Reading an antibody interface on an ArdA-like antirestriction protein

The surface our binder covers on this ArdA-like antirestriction protein combines helices, strands and a glycine-rich loop. Acidic side chains are scattered across it, alongside a hydrophobic patch and an arginine at the end of the sequence. The binder is an antibody Fv.

Target sequence: MTHIENDRDVLDVRDLIERYEALRSELDDLTDLLGELRGSGGDHQWEGDWFPVTLIRDSYFQDYAQEMAEDIGAISGDASWPKNHIDWESAAQELQIDYSSVEFDGTTYWYR

Starting design: VH: EVKLQESGPSLVKPSQTLSLTCSVTGDSFSLLVFSWIRQFPGNRLEYMGFVDYYGNTGYNPSLKSRISITRDTSKNQYYLDLNSVTTEDTAVYYCANSGPGYWGQGTTVTVSS VL: DIELTQSPATLSVTPGNSVSISCRASQSVIDPKGNRRLFWYQQKSHESPRLLIKYASELVSGIPSRFSGSGSGTDFTLSINSVETEDLAVYFCQQNVKNFRTFGGGTKLEIK

Computed backbone of the complex, before any changes:
Amino acid sequence: MTHIENDRDVLDVRDLIERYEALRSELDDLTDLLGELRGSGGDHQWEGDWFPVTLIRDSYFQDYAQEMAEDIGAISGDASWPKNHIDWESAAQELQIDYSSVEFDGTTYWYR
Amino acid sequence: EVKLQESGPSLVKPSQTLSLTCSVTGDSFSLLVFSWIRQFPGNRLEYMGFVDYYGNTGYNPSLKSRISITRDTSKNQYYLDLNSVTTEDTAVYYCANSGPGYWGQGTTVTVSS
Amino acid sequence: DIELTQSPATLSVTPGNSVSISCRASQSVIDPKGNRRLFWYQQKSHESPRLLIKYASELVSGIPSRFSGSGSGTDFTLSINSVETEDLAVYFCQQNVKNFRTFGGGTKLEIK
Repeated sequence: MTHIENDRDVLDVRDLIERYEALRSELDDLTDLLGELRGSGGDHQWEGDWFPVTLIRDSYFQDYAQEMAEDIGAISGDASWPKNHIDWESAAQELQIDYSSVEFDGTTYWYR
Repeated sequence: EVKLQESGPSLVKPSQTLSLTCSVTGDSFSLLVFSWIRQFPGNRLEYMGFVDYYGNTGYNPSLKSRISITRDTSKNQYYLDLNSVTTEDTAVYYCANSGPGYWGQGTTVTVSS
Repeated sequence: DIELTQSPATLSVTPGNSVSISCRASQSVIDPKGNRRLFWYQQKSHESPRLLIKYASELVSGIPSRFSGSGSGTDFTLSINSVETEDLAVYFCQQNVKNFRTFGGGTKLEIK
């Protein structure tokens, strides 16, 4: 997206229109996403409705599962053994039972 | 093995707050999500909401004006508060791990004058 | 809100015969990755529910292989092949595809 600085003596209106249309498209995408999320969660409100706080990209969810296991003390963060022998794909799939999904810009995100 | 046990009053008057405790024993420290589910007379189940290890919560939208789920990890306890109850809140209340699911035995709560 | 409708409400069977329990969702319970977010629970008299099947067809560890699940989109089936007397219970379907979880109304399996 071309960013137009308000530091020019002469502006091209076609650039302003292009930026306006890009911002409008971005707002529409966010409106759709927030509409999908509205009513979920319990920790954050916006406009009087609950929203989830965190969206986790699907491609990151396996790493997220390992980070959570370390945070809660299910595994040690200090040594690679035995965590380098854990089937993290399977563990992440089990964790994901508790998550809902949403599409944003062609990418699946997980939340709860 | 993990064991969950609900406790609290069996009788609550209309308009009061229903408060229940879920006590967890065993290797519960590795469990991720704790949920409250209730079962009405006639067997209908309703998922009420959850709290996770970090204290994050999610609630059934039909209950959001009345529900709060909290935790005390130092006591291995999880709490349900449901405000402004009516006779329609009469149910068996379960706490559960919402994944593959350890469920408590349930505690019966009657809302009556 | 996704409503789950189970049928029949009550089912009587002679041990050794097979049964099927239907769960119909008011909208698709398929997530964007193609997972069928439909789960089956068993509740025996004076017990709390327990999970039998996750993701429509994945048998939970320790559950007898006579239980199986199938279906797609909005129509799902729990099958019990060669019913045993210990299978006397109420069976519930449950979905968690978006926002919040809902349960079916239950199907009571009676043994003749």

Every structure and outcome here is computed, and nothing has been measured in a lab. Binder residues carry HC or LC for heavy or light chain, numbered sequentially along each; residues without a prefix are the target's. Each design is built on, and compared with, the best so far: the incumbent.

LC Asn99, in CDR-L3, hydrogen-bonds to Ser40. How should LC N99P rank against the starting design?

Prediction: level, so the incumbent stays. Proline rests against Ser40, Ser100 and Tyr111, and this packing may make up for the lost bond.

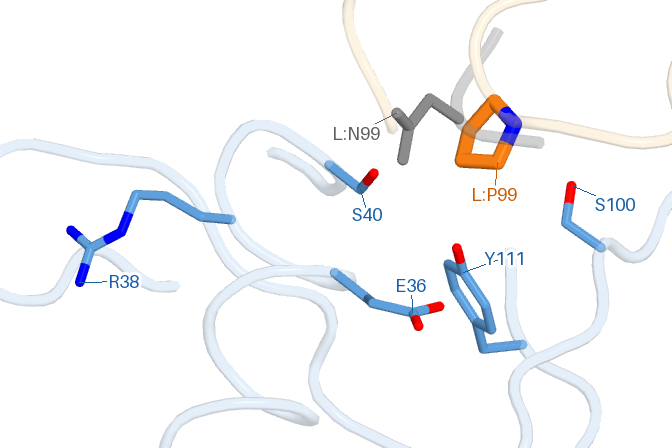
LC N99P near Ser40, Ser100 and Tyr111, with the old side chain gray, the new one orange and target residues blue. Dashes in these pictures mark polar contacts in a single prediction; the text follows the consensus of the predictions, so the two can differ.

HC Leu32, in CDR-H1, sits against the hydrophobic Met68, Ile72 and Leu95. How does modelled binding shift, if at all, with HC L32H?

Prediction: upward, giving a new incumbent. Histidine keeps Leu95, reaches Glu94 and hydrogen-bonds to Asp98, while neighboring HC Leu31 takes up Met68, Ala69 and Ile72. Despite small losses elsewhere, the loop probably benefits from serving both the acidic and the hydrophobic patch.

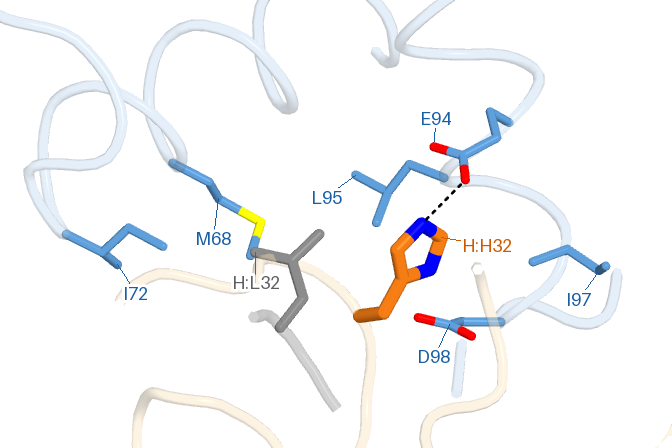
HC L32H among Met68, Ile72, Glu94, Leu95 and Asp98.

LC Arg37, in CDR-L1, hydrogen-bonds to the backbone of Gln96 and Tyr99. True or false: LC R37Y strengthens predicted binding.

Prediction: false; it is essentially unchanged, and we keep the arginine. Tyrosine retains the Gln96 bond and lies against Gln96 and Trp110, but nearby binder residues lose contact with Ser101 and Trp110. The exchange looks even.

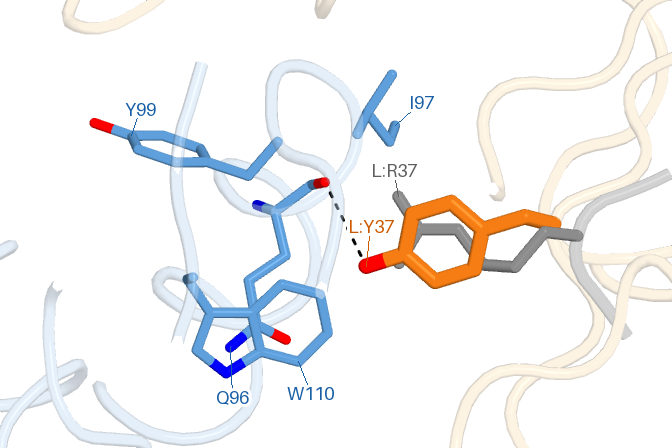
LC R37Y beside Gln96, Tyr99 and Trp110.

LC Lys98, in CDR-L3, only grazes Glu36, Ser100 and Tyr111. Where would you place LC K98R?

Prediction: alongside the incumbent, which stands. Arginine forms a salt bridge with Glu36, but an ion pair must pay for the water it displaces, which may explain the lack of gain.

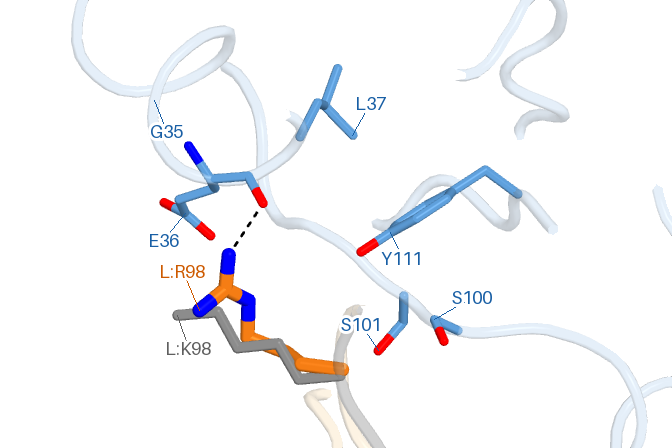
LC K98R with Glu36, Ser100 and Tyr111.

HC Tyr54, in CDR-H2, contacts Met68, Asp71 and Ile72 and hydrogen-bonds to Asp71. Does HC Y54H move expected binding?

Prediction: it doesn't, and tyrosine stays. The smaller ring holds only Met68, so the other contacts appear dispensable.

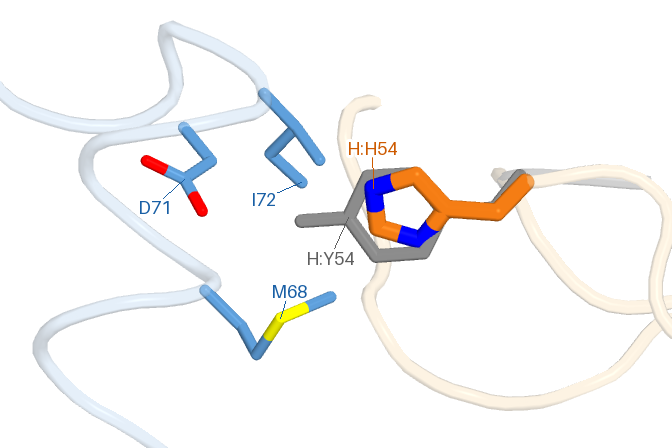
HC Y54H facing Met68, Asp71 and Ile72.

LC Pro32, in CDR-L1, lies on the strand residues Ser101, Glu103 and Thr108. True or false: LC P32Y improves computed binding.

Prediction: true, and this becomes the incumbent. Tyrosine spreads over Glu36, Ser101, Val102 and Glu103, hydrogen-bonding to Glu36 and, through its backbone, to Ser101. Its greater reach and the backbone NH that proline lacks are both plausible reasons.

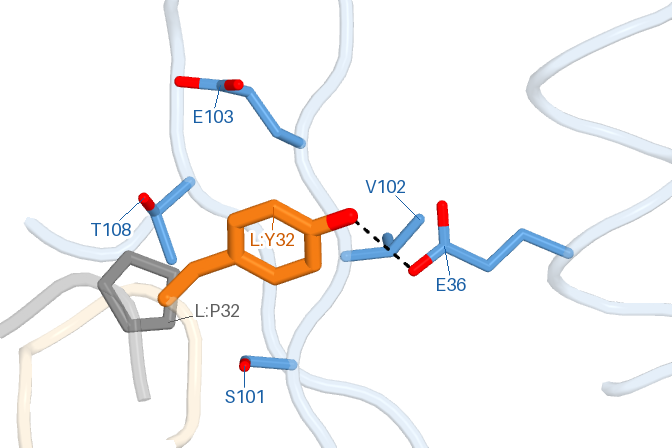
LC P32Y with Glu36, Ser101, Val102, Glu103 and Thr108.

In this incumbent, LC Asn99 makes only glancing contact with Glu36, Arg38, Ser40, Ser100 and Tyr111. How does LC N99P rank now?

Prediction: level again, and it is not adopted. Proline settles on Ser40, Ser100 and Tyr111 as before, while HC Pro61 loses Gly39, perhaps offsetting any benefit.

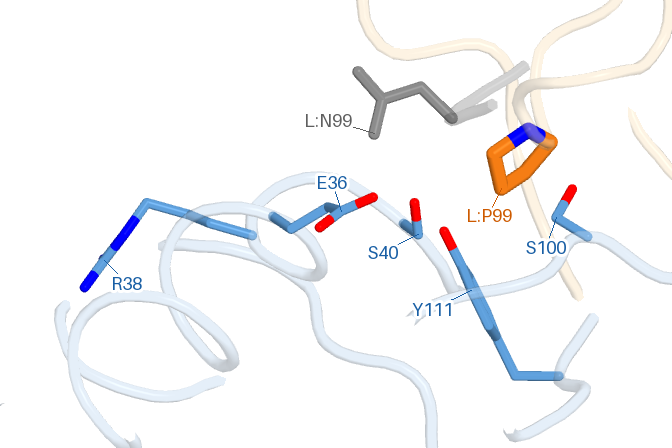
LC N99P amid Glu36, Arg38, Ser40, Ser100 and Tyr111.

HC Gly58, in CDR-H2, scarcely meets Gly41 and Gly42, and LC Asn99 is as we left it. What happens to modelled binding with HC G58L/LC N99P?

Prediction: it rises, and both changes pass into the incumbent. Leucine covers Ser40 and Gly41, proline extends its packing to Arg112, and LC Asn96 gains a backbone hydrogen bond to Ser100. Since proline alone made no difference, leucine seems to be needed, perhaps filling space beside the glycine-rich loop. Whether it needs the proline is untested.

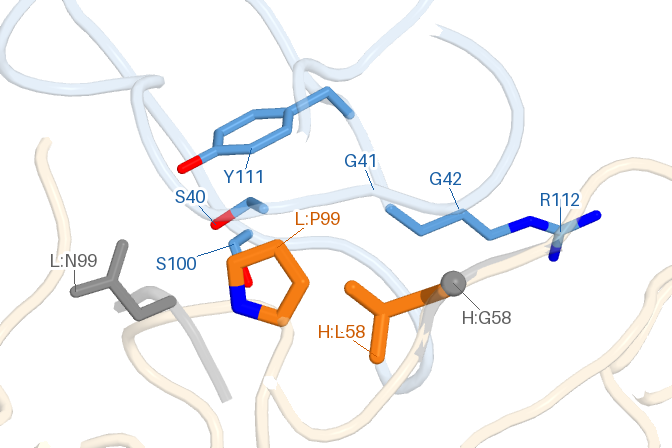
HC G58L/LC N99P near Ser40, Gly41, Ser100, Tyr111 and Arg112, with the old binder laid onto the new pose.

HC Leu58 now rests on Ser40 and Gly41, while LC Tyr32 bonds to Glu36 and Ser101. True or false: HC L58G/LC Y32P strengthens predicted binding.

Prediction: false; it weakens, and the incumbent holds. Glycine hardly reaches the loop, and proline returns to Ser101, Glu103 and Thr108 without either hydrogen bond. This agrees with the earlier gains, though we cannot divide the loss between the two reversions.

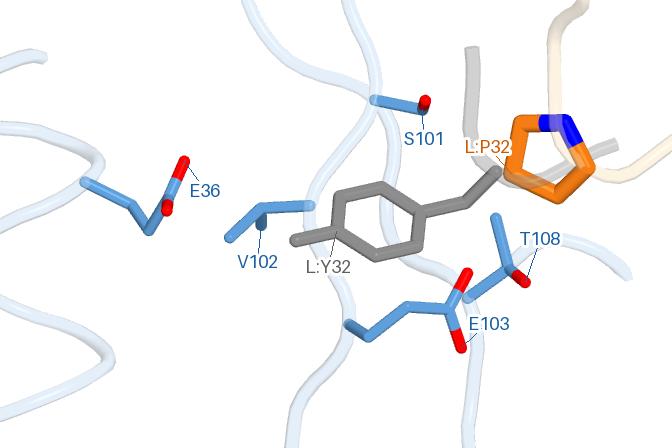
LC Y32P with Glu36, Ser101, Val102, Glu103 and Thr108.

Take HC Leu58 again, on Ser40 and Gly41, with LC Asp31, which brushes Ser101 and Trp110 from CDR-L1. How should HC L58Y/LC D31K rank?

Prediction: below the incumbent, so both are dropped. The new tyrosine covers the same residues, and lysine only skims Ser101. However, LC Tyr32 gives up its bonds to Glu36 and Ser101 and turns toward Asp58 and Thr108. That displacement may be the cost, and either change could be responsible.

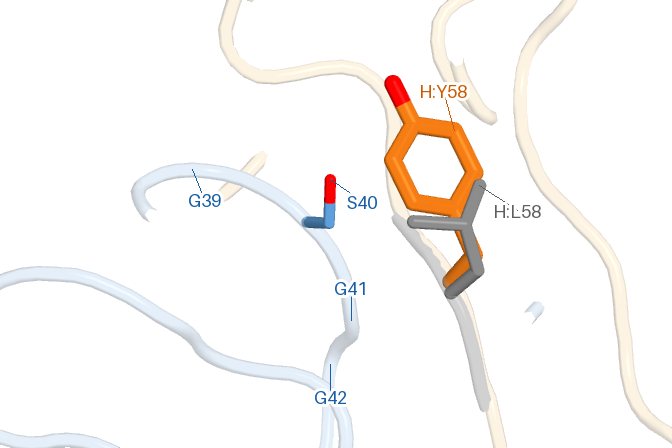
HC L58Y along Gly39, Ser40, Gly41 and Gly42.

LC Arg101, in CDR-L3, hydrogen-bonds to the backbone of Asp98. Which way, if either, does LC R101S shift expected binding?

Prediction: downward, so arginine remains. Serine finds no lasting contact, and the hold of HC Leu58 on Ser40, LC Asn96 on Ser100 and LC Pro99 on Arg112 goes too. The long side chain probably steadies this whole region.

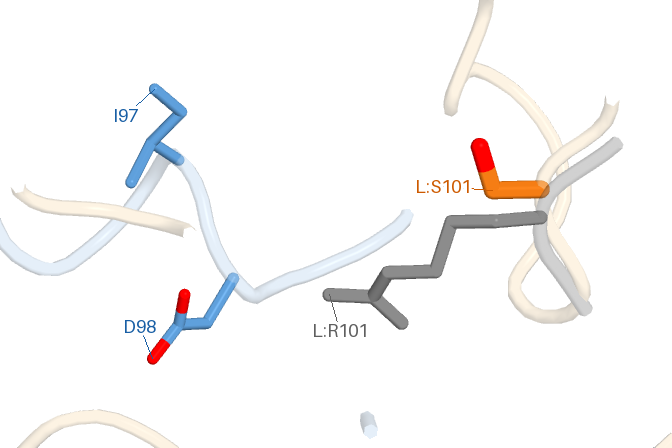
LC R101S near Ile97 and Asp98.

HC Thr57, in CDR-H2, hydrogen-bonds to Gly42 and Asp43 through both backbone and side chain. True or false: HC T57V improves computed binding.

Prediction: false; it stays about the same, and we keep threonine. Valine has a similar shape without the hydroxyl, and preserves the backbone bonds and the packing on Gly42. Those seem to matter more than the hydroxyl does.

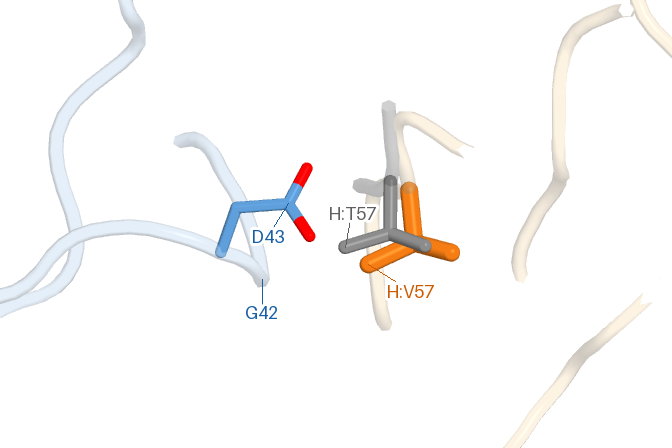
HC T57V against Gly42 and Asp43.

HC Tyr59, in CDR-H2, pairs backbones with Gly41 and leans on Gly42 and Trp50. LC Tyr55, in CDR-L2, touches Ile97. Where does HC Y59R/LC Y55W fall?

Prediction: below the incumbent, which stays. Arginine keeps Gly41 and Trp50 and adds a salt bridge with Asp43, while tryptophan still meets Ile97. Packing on Gly42 disappears, as do one HC Thr57 bond to it and HC Phe29's contacts with Gly73 and Ala74. A poorer fit to the glycine-rich loop is possible, but neither change is isolated.

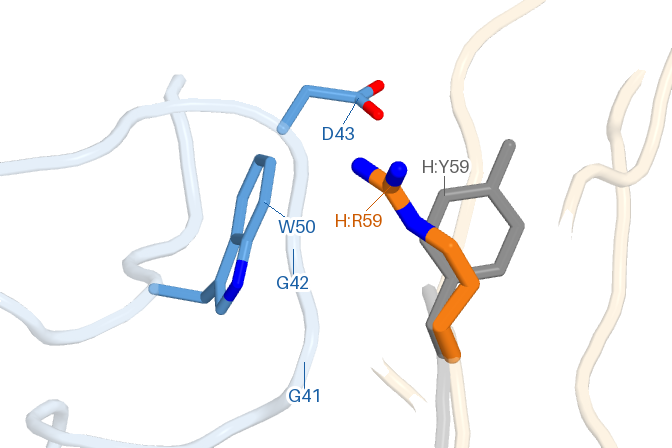
HC Y59R with Gly41, Gly42, Asp43 and Trp50.

HC Phe50, in CDR-H2, lies against Arg112. How does modelled binding respond to HC F50E?

Prediction: it falls, and phenylalanine is retained. Despite its opposite charge, glutamate hardly contacts Arg112. LC Pro99 also loses Arg112, LC Asn96 loses Ser100, and LC Arg101 swaps its backbone bond to Asp98 for a salt bridge. An aromatic face may support the arginine, and the packing around it, better than an acid can.

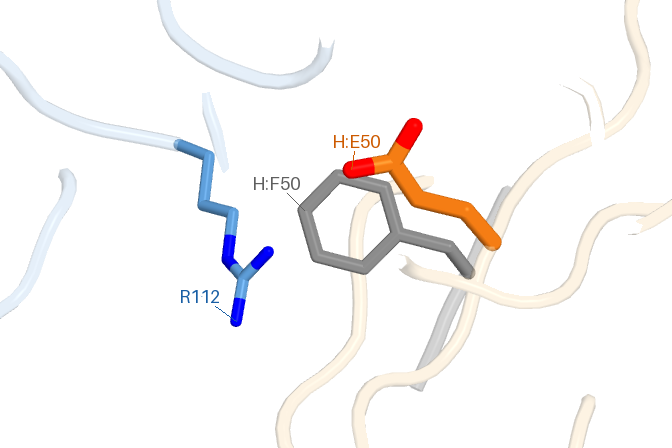
HC F50E beside Arg112.

HC Leu31, in CDR-H1, nestles among Met68, Ala69, Ile72 and Leu95, its backbone bonded to Arg112. True or false: HC L31W strengthens predicted binding.

Prediction: false; it is essentially unchanged, as is the incumbent. Tryptophan adds Ala65, Ala91 and a hydrogen bond to Glu94, but leaves Ile72, and HC Phe29 loses Gly73 and Ala74. The bulk seems to redistribute contact without improving it.

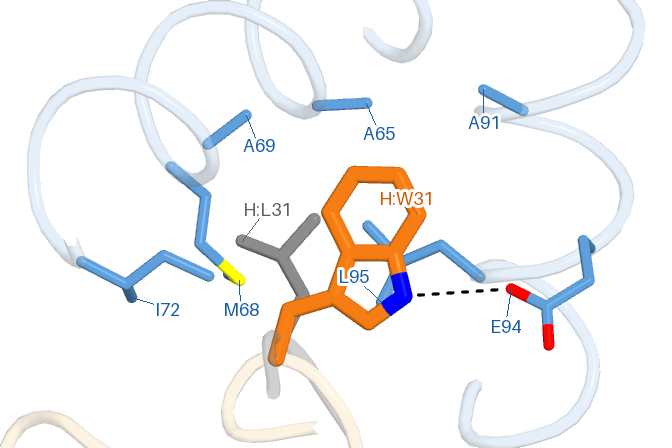
HC L31W among Ala65, Met68, Ala69, Ile72, Ala91, Glu94 and Leu95.

Now pair that same HC Leu31 with HC Tyr54, which touches Met68 and bonds to Asp71. How should HC L31V/Y54F rank?

Prediction: level, and neither is kept. Valine gives up Ile72, and phenylalanine picks it up while forfeiting the Asp71 bond. As with HC Y54H, that bond appears optional.

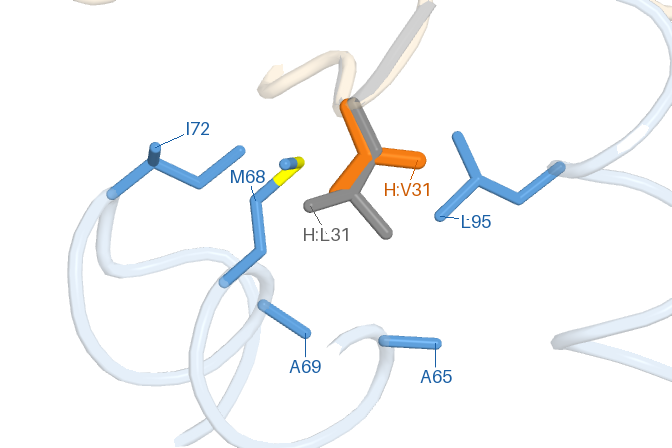
HC L31V with Ala65, Met68, Ala69, Ile72 and Leu95.

Stay with HC Leu31 on its hydrophobic patch. Does HC L31M shift expected binding?

Prediction: no, so leucine stays. Methionine keeps leucine's contacts and adds Ala65 and Ala74, while HC Phe29 again loses Gly73 and Ala74. The patch apparently accepts hydrophobic side chains of several sizes.

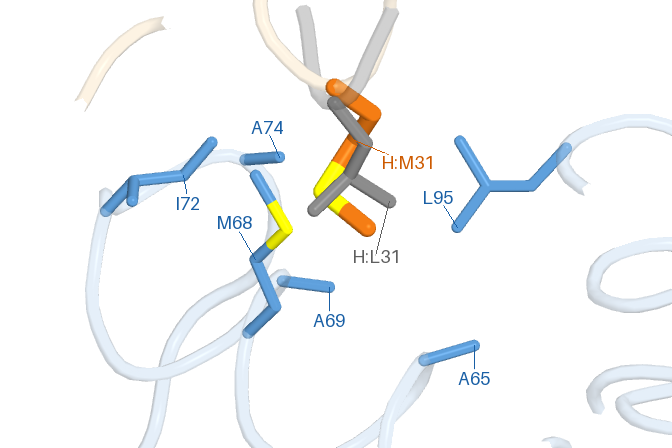
HC L31M among Ala65, Met68, Ala69, Ile72, Ala74 and Leu95.

HC Ser30, in CDR-H1, only just reaches Ile72. True or false: HC S30D improves computed binding.

Prediction: false; it holds steady, and the incumbent stands. Aspartate merely skirts Met68 and Ile72, suggesting a peripheral position, and HC Phe29's loss of Gly73 and Ala74 carries no evident cost.

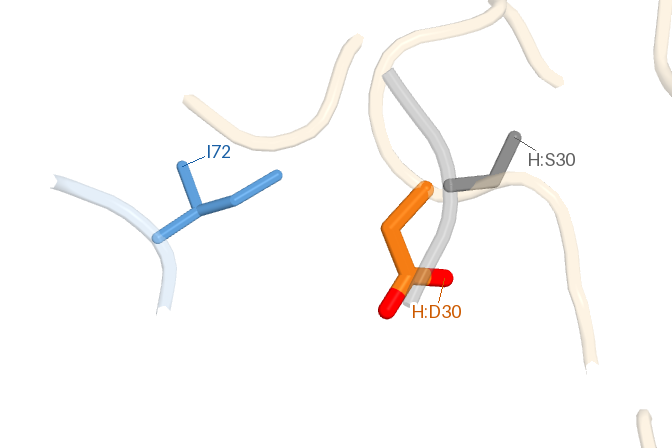
HC S30D near Ile72.

The best design overall carries HC L32H/G58L and LC P32Y/N99P. It is predicted to bind far better than the start, with a confidently modelled interface.

Final design: VH: EVKLQESGPSLVKPSQTLSLTCSVTGDSFSLHVFSWIRQFPGNRLEYMGFVDYYGNTLYNPSLKSRISITRDTSKNQYYLDLNSVTTEDTAVYYCANSGPGYWGQGTTVTVSS VL: DIELTQSPATLSVTPGNSVSISCRASQSVIDYKGNRRLFWYQQKSHESPRLLIKYASELVSGIPSRFSGSGSGTDFTLSINSVETEDLAVYFCQQNVKPFRTFGGGTKLEIK

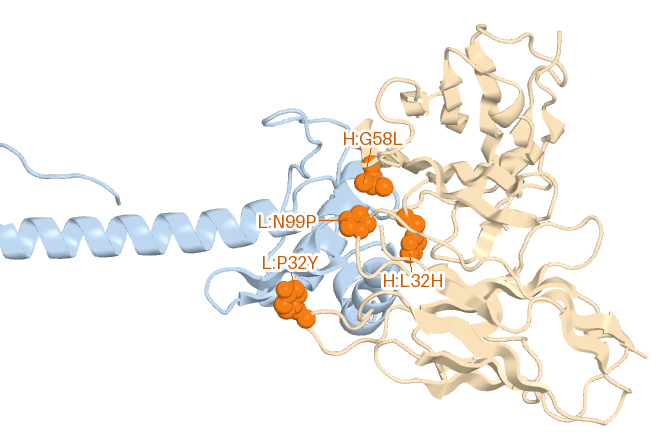
The whole final complex, with the target pale blue, the binder pale orange and side chains that differ from the start as orange spheres.

What does this target want? The predictions favor histidine at HC 32, bonding to Glu94 and Asp98, beside a hydrophobic residue at HC 31 covering Met68 and Leu95. They favor tyrosine at LC 32, spanning Glu36 and the Ser101 strand, and leucine at HC 58 against the glycine-rich loop, supported here only in company with LC Pro99. They also favor keeping the aromatic HC Phe50 against Arg112, the long LC Arg101 reaching Asp98, and the backbone pairing of HC 57 and HC 59 with that loop.

HC 30, HC 54, LC 37 and LC 98 tolerate the alternatives tried. The predictions argue against shortening LC Arg101, putting an acid at HC 50, and the pairs HC L58G/LC Y32P, HC L58Y/LC D31K and HC Y59R/LC Y55W. Acidic as this surface is, no design that introduces a lysine or arginine improves predicted binding; the modelled gains come with close packing and well-placed hydrogen bonds.